Fitting a minibinder to a leucine-rich repeat variant from Serinicoccus

A surface that mixes greasy side chains with polar groups poses a chemical problem: a binder has to cover the former while compensating the latter for any water it displaces. This site on a leucine-rich repeat variant from Serinicoccus presented such a mixture, spread over helices and loops, to a minibinder of 64 residues and three helices. All structures and binding changes described here were computed by a predictive model, not measured.

Target sequence: MSCVTFLTDEQRRRLHLAALDGTPVSTFRSPEVTGSTLRRLRALAQDPRPGIRASAAAHRHAPADLLHTLADDEDTRVRVALARNAWAGPDLLDRLAGDAAAAVRQWVAVHPAAPAQARKRLAQDEDPQVRAVLAMVTSSR

Starting binder: MDSKFLFELLLSYLIMKSKNYDKPIDEVLEELKEIRKKFEGDPELLKVFDKAEEKFIKEMAPYI

A model of the two together, with the target as the first chain:
Amino acid sequence: MSCVTFLTDEQRRRLHLAALDGTPVSTFRSPEVTGSTLRRLRALAQDPRPGIRASAAAHRHAPADLLHTLADDEDTRVRVALARNAWAGPDLLDRLAGDAAAAVRQWVAVHPAAPAQARKRLAQDEDPQVRAVLAMVTSSR
Amino acid sequence: MDSKFLFELLLSYLIMKSKNYDKPIDEVLEELKEIRKKFEGDPELLKVFDKAEEKFIKEMAPYI
């Protein structure tokens, strides 16, 4: 499982304070993102190691411009981390629905935030697994 | 579909719906039952659903 799901979301949506996490996750939203956190995320996104860039791509506080920059990353693992990011917005997911790697498109197909236009394209995807993943989640009410 | 991949997809989907989109856990489990019906002809994939459900419940227990 990716570490994104275990980020202290803890977040939980609301509890903090200064710039921190680590309080009851399920009932608390993360506090406001600080400038030092954003600087660190931008540095991580430029690391030569794709695992480190993927951690920036998976971060709940990564700003949208950084995520869109990472959508151009040469390493598919980084782009999969974007598609698995619970905080990915619909514009990013729509862009990733056109990704060259089927693994990225498969993760977009299962993402609850994938917008309708992305789902329409994925329904016609050349990869049968992309279509199967989409069909799996879209027949629910 | 590869069983390992299906497990990762299902688990990620269930956790996201519950934690990030605030769906009640029982509604998410009901959705899982509906998805599972599509695979009732494939015993190997049905085992994946049982595993994903078990793991999902364990992951969500602290947040109930």

Each mutant carried one or more swaps in the parent sequence, meaning the best binder design up to that point.

The mutant L9M/K17P/E31V changed Leu9, which lay against target Trp107, Val110 and Val133, along with Lys17, which touched target Pro112, and Glu31, which grazed target Val137. Predicted recognition of the target was far poorer, and the binder could not be placed reliably. Proline lacks a backbone amide hydrogen and may have disrupted the first helix, although the three swaps were not separated.

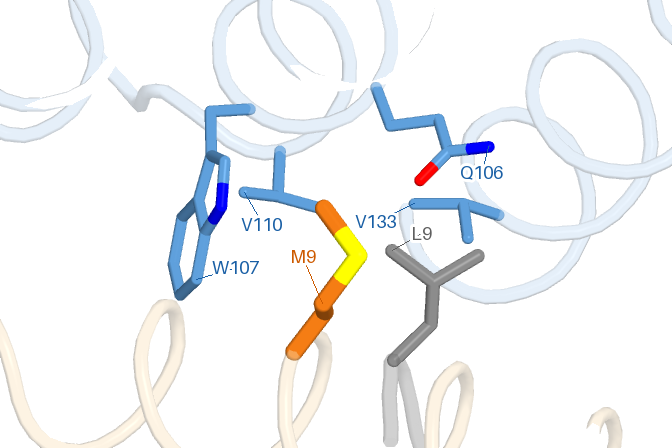
The L9M swap beside target Gln106, Trp107, Val110 and Val133, with the old side chain gray, the new one orange and target residues blue. Dashes in these pictures mark polar contacts in a single prediction; the description keeps to bonds found in a majority of the models.

F5A/Y21R replaced two aromatic residues in the first helix: Phe5, which rested on target Gln106 and Trp107, and Tyr21, which met target Pro112. The pair was predicted to weaken binding greatly, and no dependable bound arrangement emerged. Losing ring surfaces at both ends of the helix may have left too little to hold it in place.

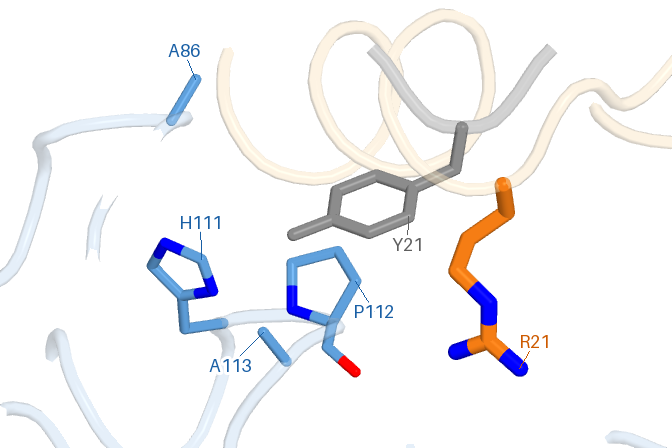
Y21R, overlaid on the earlier design's pose, near target Ala86, His111, Pro112 and Ala113.

In D22G/F39Y/I64M, only Phe39 had a steady partner beforehand, target Met136. As a result of these swaps, predicted affinity was gained, and the mutant became the parent sequence. Tyr39 stayed on that methionine, and binder Phe49 joined it as the binder shifted, while contacts from Met1 to target Ala132 and from Tyr13 to target Pro112 disappeared. Better enclosure of the methionine was a plausible reason, but no single swap could be credited.

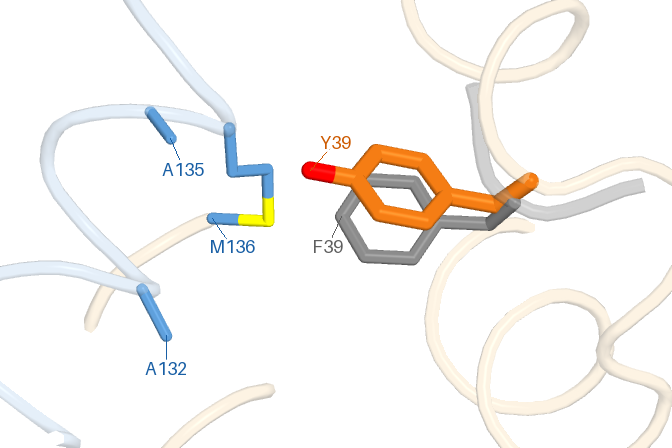
F39Y near target Ala132, Ala135 and Met136, with the old binder overlaid on the new pose.

K38R altered Lys38 in the second helix, which donated a hydrogen bond to the backbone of target Ala135. The computed verdict for binding was improvement, and the swap was kept. Arg38 bonded to the backbones of both target Ala135 and Met136, and a shift brought binder Pro24 against target His16. Since both side chains are positive, the advantage probably lay in arginine's broader array of hydrogen bond donors.

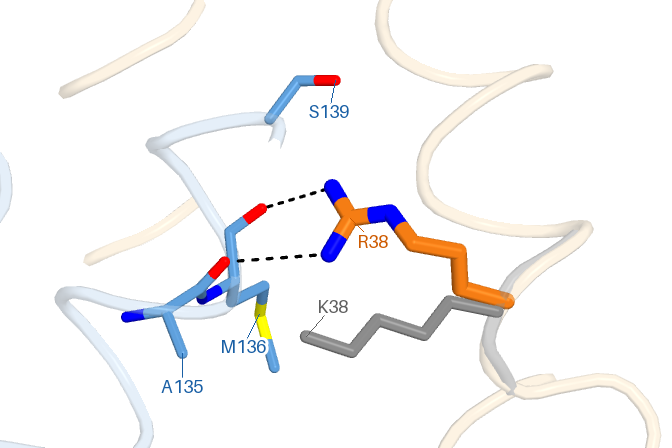
K38R near target Ala135, Met136 and Ser139, with the old binder overlaid on the new pose.

F5R/E59R changed Phe5, still lying on target Gln106 and Trp107, and Glu59, which had no lasting target contact. This binder was predicted to engage the target about as tightly as the parent sequence, which was retained. Arg5 formed a hydrogen bond to target Gln106, perhaps offsetting the lost aromatic packing.

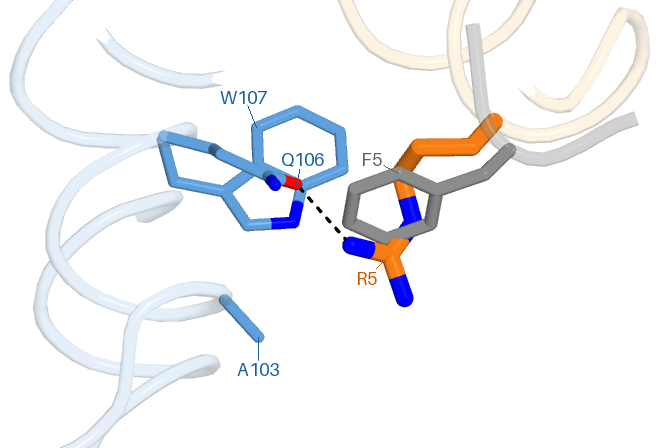
F5R beside target Ala103, Gln106 and Trp107.

L6T/N20S/D26E involved Leu6, which touched target Met136, Asn20, which touched target Ala86, and Asp26, which had no regular partner. The change decreased predicted affinity and was dropped. Thr6 still reached the methionine, but Ser20 only brushed the alanine. The binder moved, gaining some contacts and losing others, including that of Tyr21 with target Ala113. Shortening residue 20 may have loosened that end of the helix.

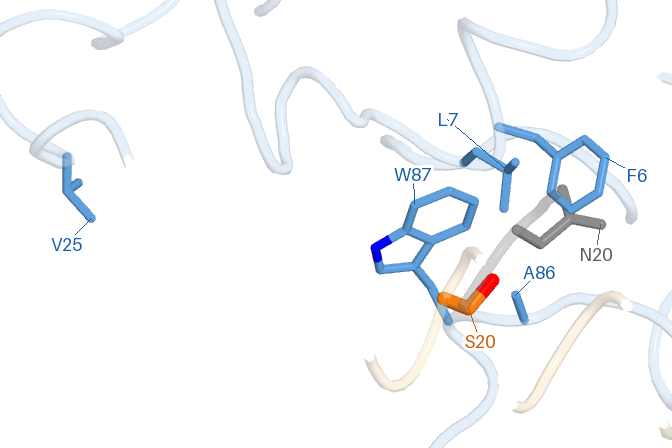
N20S with target Val25, Ala86 and Trp87.

M16F/Y21V replaced Met16, nestled against target Ala86, His111 and Pro112, and Tyr21, which now contacted target Thr23, Pro24, Pro112 and Ala113 and hydrogen-bonded to the backbone of target Ala86. Modelled recognition was much poorer, with no trustworthy placement of the binder. A rigid phenyl ring may have fitted badly where flexible methionine had lain, and valine could supply neither tyrosine's reach nor its hydroxyl.

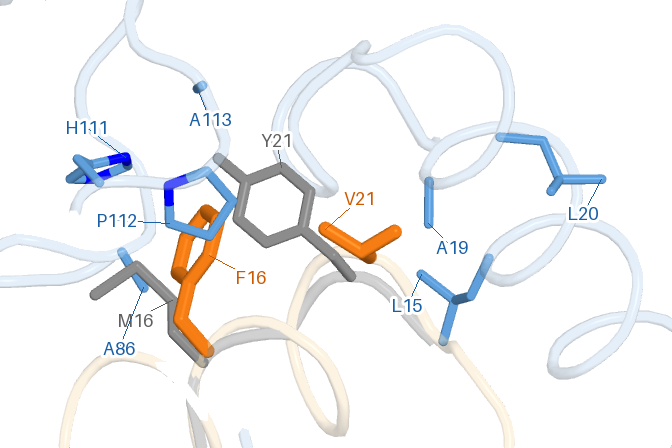
Y21V and M16F, overlaid on the earlier design's pose, near target Ala86, His111, Pro112 and Ala113.

K19R exchanged a lysine of the first helix that made no persistent contact with the target. It was predicted to leave binding essentially unchanged and was not adopted. Arg19 found no steady partner either, which probably explained the indifference.

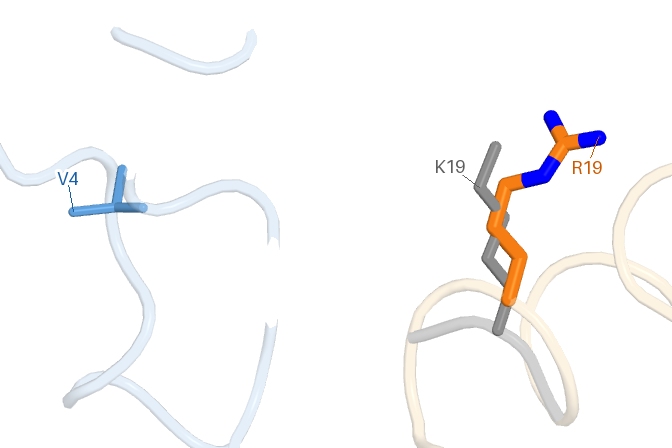
K19R with target Val4.

R38F replaced the arginine that bonded to the backbones of target Ala135 and Met136. As a result, a great deal of predicted affinity was lost. Phe38 merely grazed target Ser139, and in the shifted complex binder Tyr13 lost its hydrogen bond to the backbone of target Val137. This single swap suggested that the carbonyls at the end of the target helix needed donors, which a phenyl ring cannot provide.

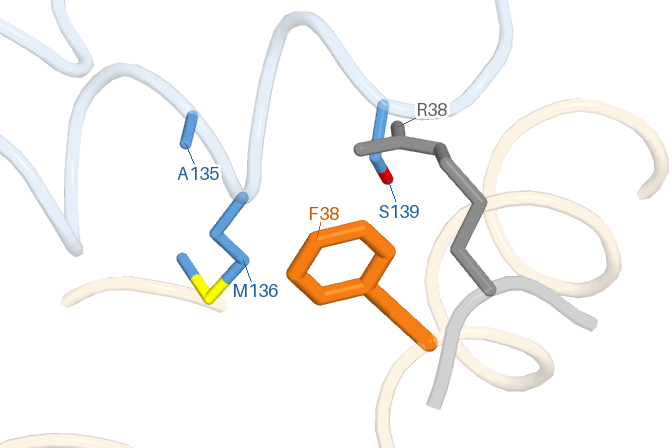
R38F beside target Ala135, Met136 and Ser139.

M1L/F5R changed Met1, which leaned on target Gln129 and Val133, and Phe5, which covered target Gln106 and Trp107. The predicted verdict was improvement, and both swaps entered the parent sequence. The binder resettled with Leu1 against target Gln129 and Ala132, and Arg5 hydrogen-bonded to target Gln106. Because F5R had been neutral alongside E59R, the fit of the branched leucine seemed a likely contributor, although M1L was never tested alone.

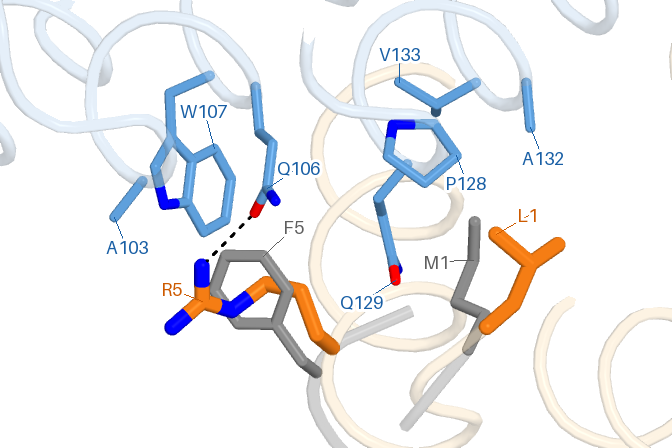
M1L and F5R among target Gln106, Trp107, Gln129, Ala132 and Val133.

R5I/L9W/Y21Q altered three interface residues. Arg5 had bonded to target Gln106, Leu9 had sat among target Gln106, Trp107, Val110 and Val133, and Tyr21 had bonded to the backbone of target Ala86 while touching target Pro112 and Ala113. The mutant was modelled to engage the target far less tightly than the parent sequence. Ile5 had no steady partner, Trp9 touched target Gln129 instead of Val110, and Gln21 bonded to the backbone of target Pro112. Excess bulk at position 9 and the loss of the original polar links were both possible causes.

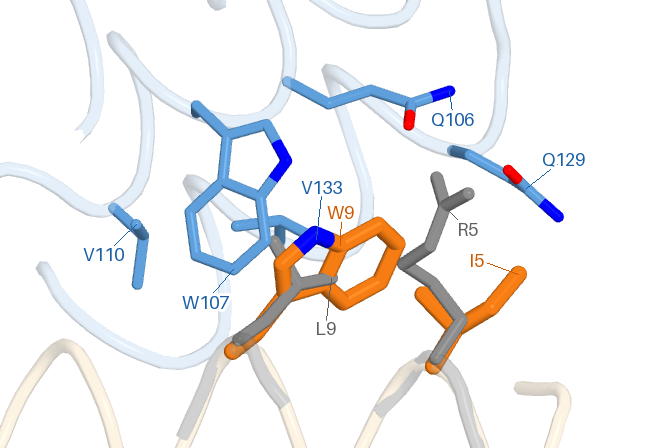
L9W and R5I near target Gln106, Trp107, Val110, Gln129 and Val133, with the old binder overlaid on the new pose.

R5Y/Y21E replaced the same arginine and tyrosine, the hydrogen bond partners of target Gln106 and Ala86. The change sharply decreased computed affinity. Tyr5 lay against and hydrogen-bonded to target Gln106 and Trp107, but Glu21 kept only the contact with target Pro112, and binder Leu9 slipped off target Gln106 and Val133. With position 5 still well engaged, the loss of Tyr21 was the likelier explanation.

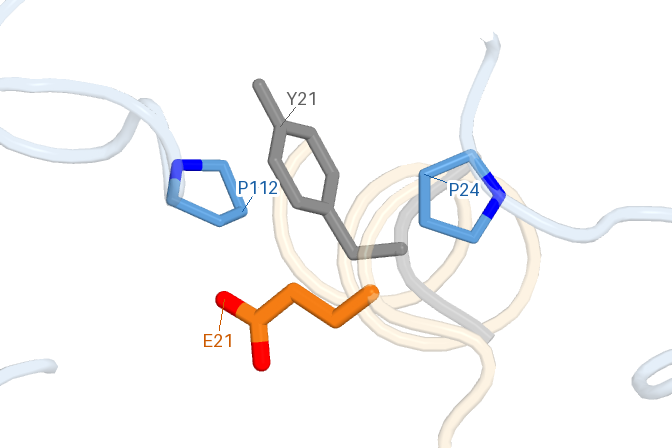
Y21E near target Pro24 and Pro112, with the old binder overlaid on the new pose.

D2N removed the charge of Asp2, a loop residue with a backbone hydrogen bond to target Gln129. Predicted recognition was intact but no better, so the parent sequence stood. Asn2 made the same bond, which presumably depended little on the side chain.

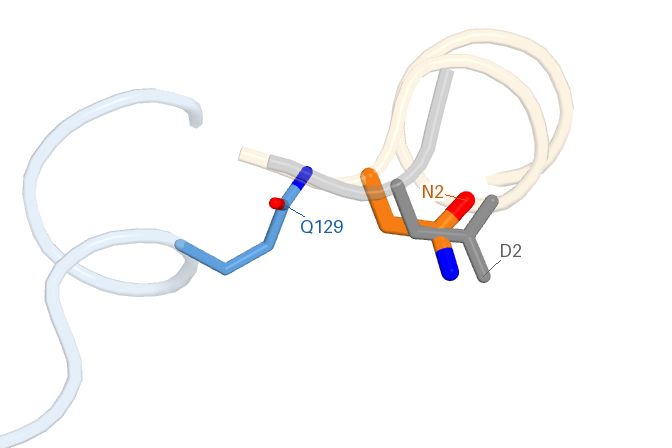
D2N beside target Gln129.

E31T/R38L changed Glu31, at the fringe of target Val137, and Arg38, the donor to the backbones of target Ala135 and Met136. Much of the predicted affinity was lost as a result. Leu38 only skimmed target Ser139. Binder Thr31 and Tyr13 found target Ser140, but Tyr13 gave up its bond to target Val137, and binder Leu45 left target Met136. The resemblance to R38F pointed to the missing donors at position 38.

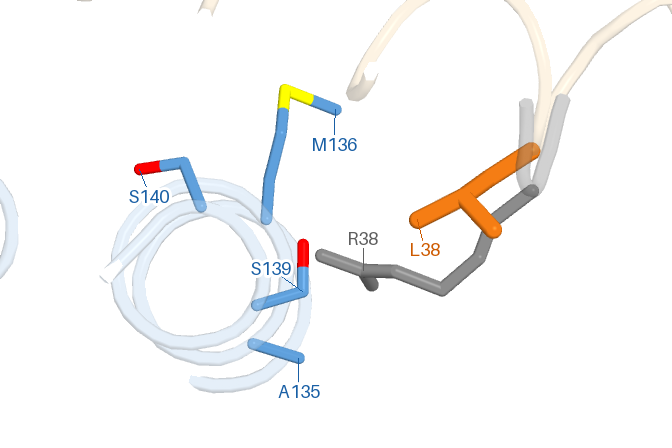
R38L beside target Ala135, Met136, Ser139 and Ser140.

L6T on its own replaced Leu6, which by now lay against target Val133 and Met136. The modelled verdict was improvement, and the swap was carried forward. Thr6 kept the methionine contact and added a hydrogen bond to target Gln129, so its methyl and hydroxyl apparently suited this border between nonpolar and polar surface. The earlier decline with L6T/N20S/D26E may therefore have come from the other swaps, or from the different parent sequence, in which Thr6 had not formed this bond.

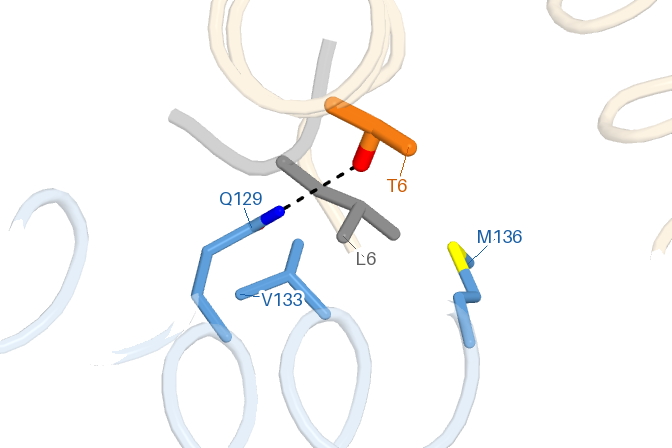
L6T beside target Gln129, Val133 and Met136.

E30R reversed the charge of Glu30, a residue of the second helix with no stable target contact. The mutant was expected to engage the target about as tightly as the parent sequence and was not kept. Arg30 also stayed out of the interface, where its charge seemed to matter little.

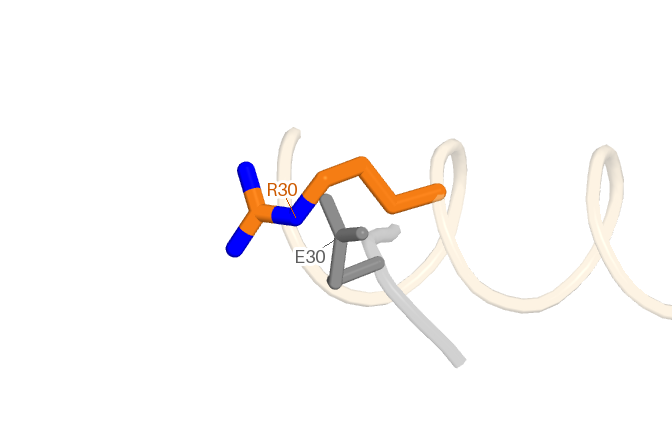
E30R, with no target residue close enough to be drawn.

D2N/K19R/K33R combined a swap at Asp2, backbone-bonded to target Gln129, with swaps at two lysines that lacked steady partners. The change did not appreciably alter predicted affinity, and the parent sequence remained. The backbone bond persisted and neither arginine engaged the target, consistent with the separate D2N and K19R results.

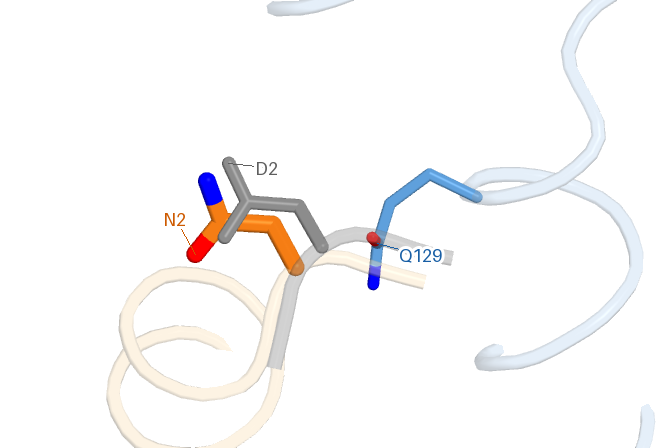
The D2N swap of the triple mutant beside target Gln129.

E40A trimmed Glu40, a loop residue that made no sustained contact with the target. Computed recognition was about the same, and the swap was left out. Ala40 was equally uninvolved, so there was probably no interaction to gain or lose.

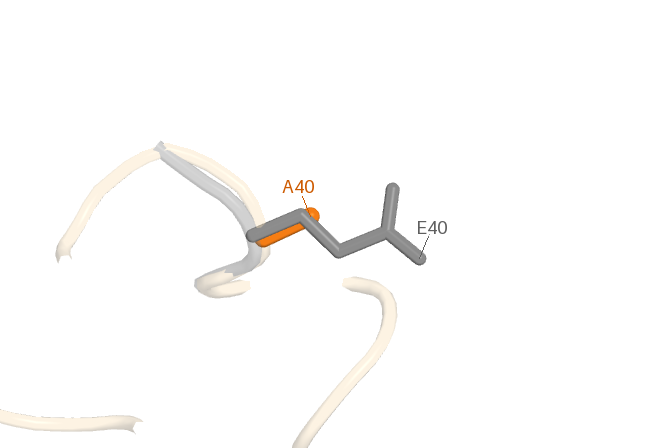
E40A, with the old binder overlaid on the new pose and no target residue near enough to be drawn.

The best design overall was the one obtained with L6T alone, and it differed from the start by M1L/F5R/L6T/D22G/K38R/F39Y/I64M. It was predicted to bind far better than the starting binder, with a confidently modelled interface.

Final binder: LDSKRTFELLLSYLIMKSKNYGKPIDEVLEELKEIRKRYEGDPELLKVFDKAEEKFIKEMAPYM

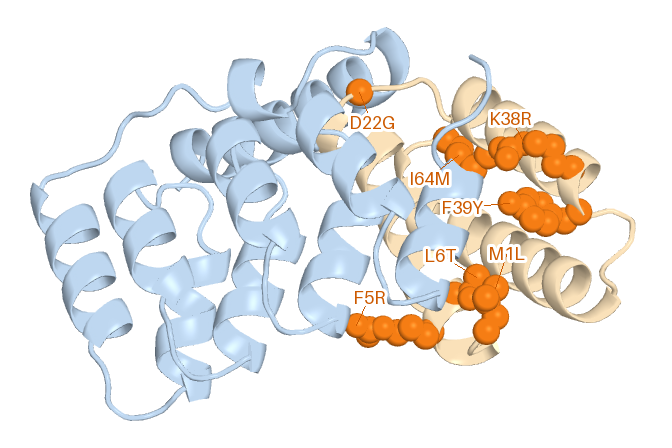
The whole final complex, with the target pale blue, the binder pale orange and side chains that differ from the start as orange spheres.

The predictions favored a first helix that laid nonpolar surface along the target: binder Leu9 against target Trp107, Val110 and Val133, Tyr13 against target Val110 and Val137, and Met16 against target Ala86, His111 and Pro112. At one end, the preferred design held target Gln106 and Gln129 through the combination of Leu1 and Arg5 and a small hydroxyl-bearing Thr6. At the other, it kept Asn20 and Tyr21, whose ring covered target Pro112 while the residue bonded to the backbone of target Ala86. Every mutant lacking that tyrosine fared far worse, although each carried other swaps too.

Around target Met136, the predictions favored an enclosure of binder Ile35, Tyr39, Leu45 and Phe49, with arginine at position 38 donating hydrogen bonds to the adjacent target backbone. They argued most clearly against a hydrophobic residue at 38, and more tentatively against proline within the first helix or bulky rings at 9 and 16. Swaps confined to charged side chains outside the interface brought no predicted benefit.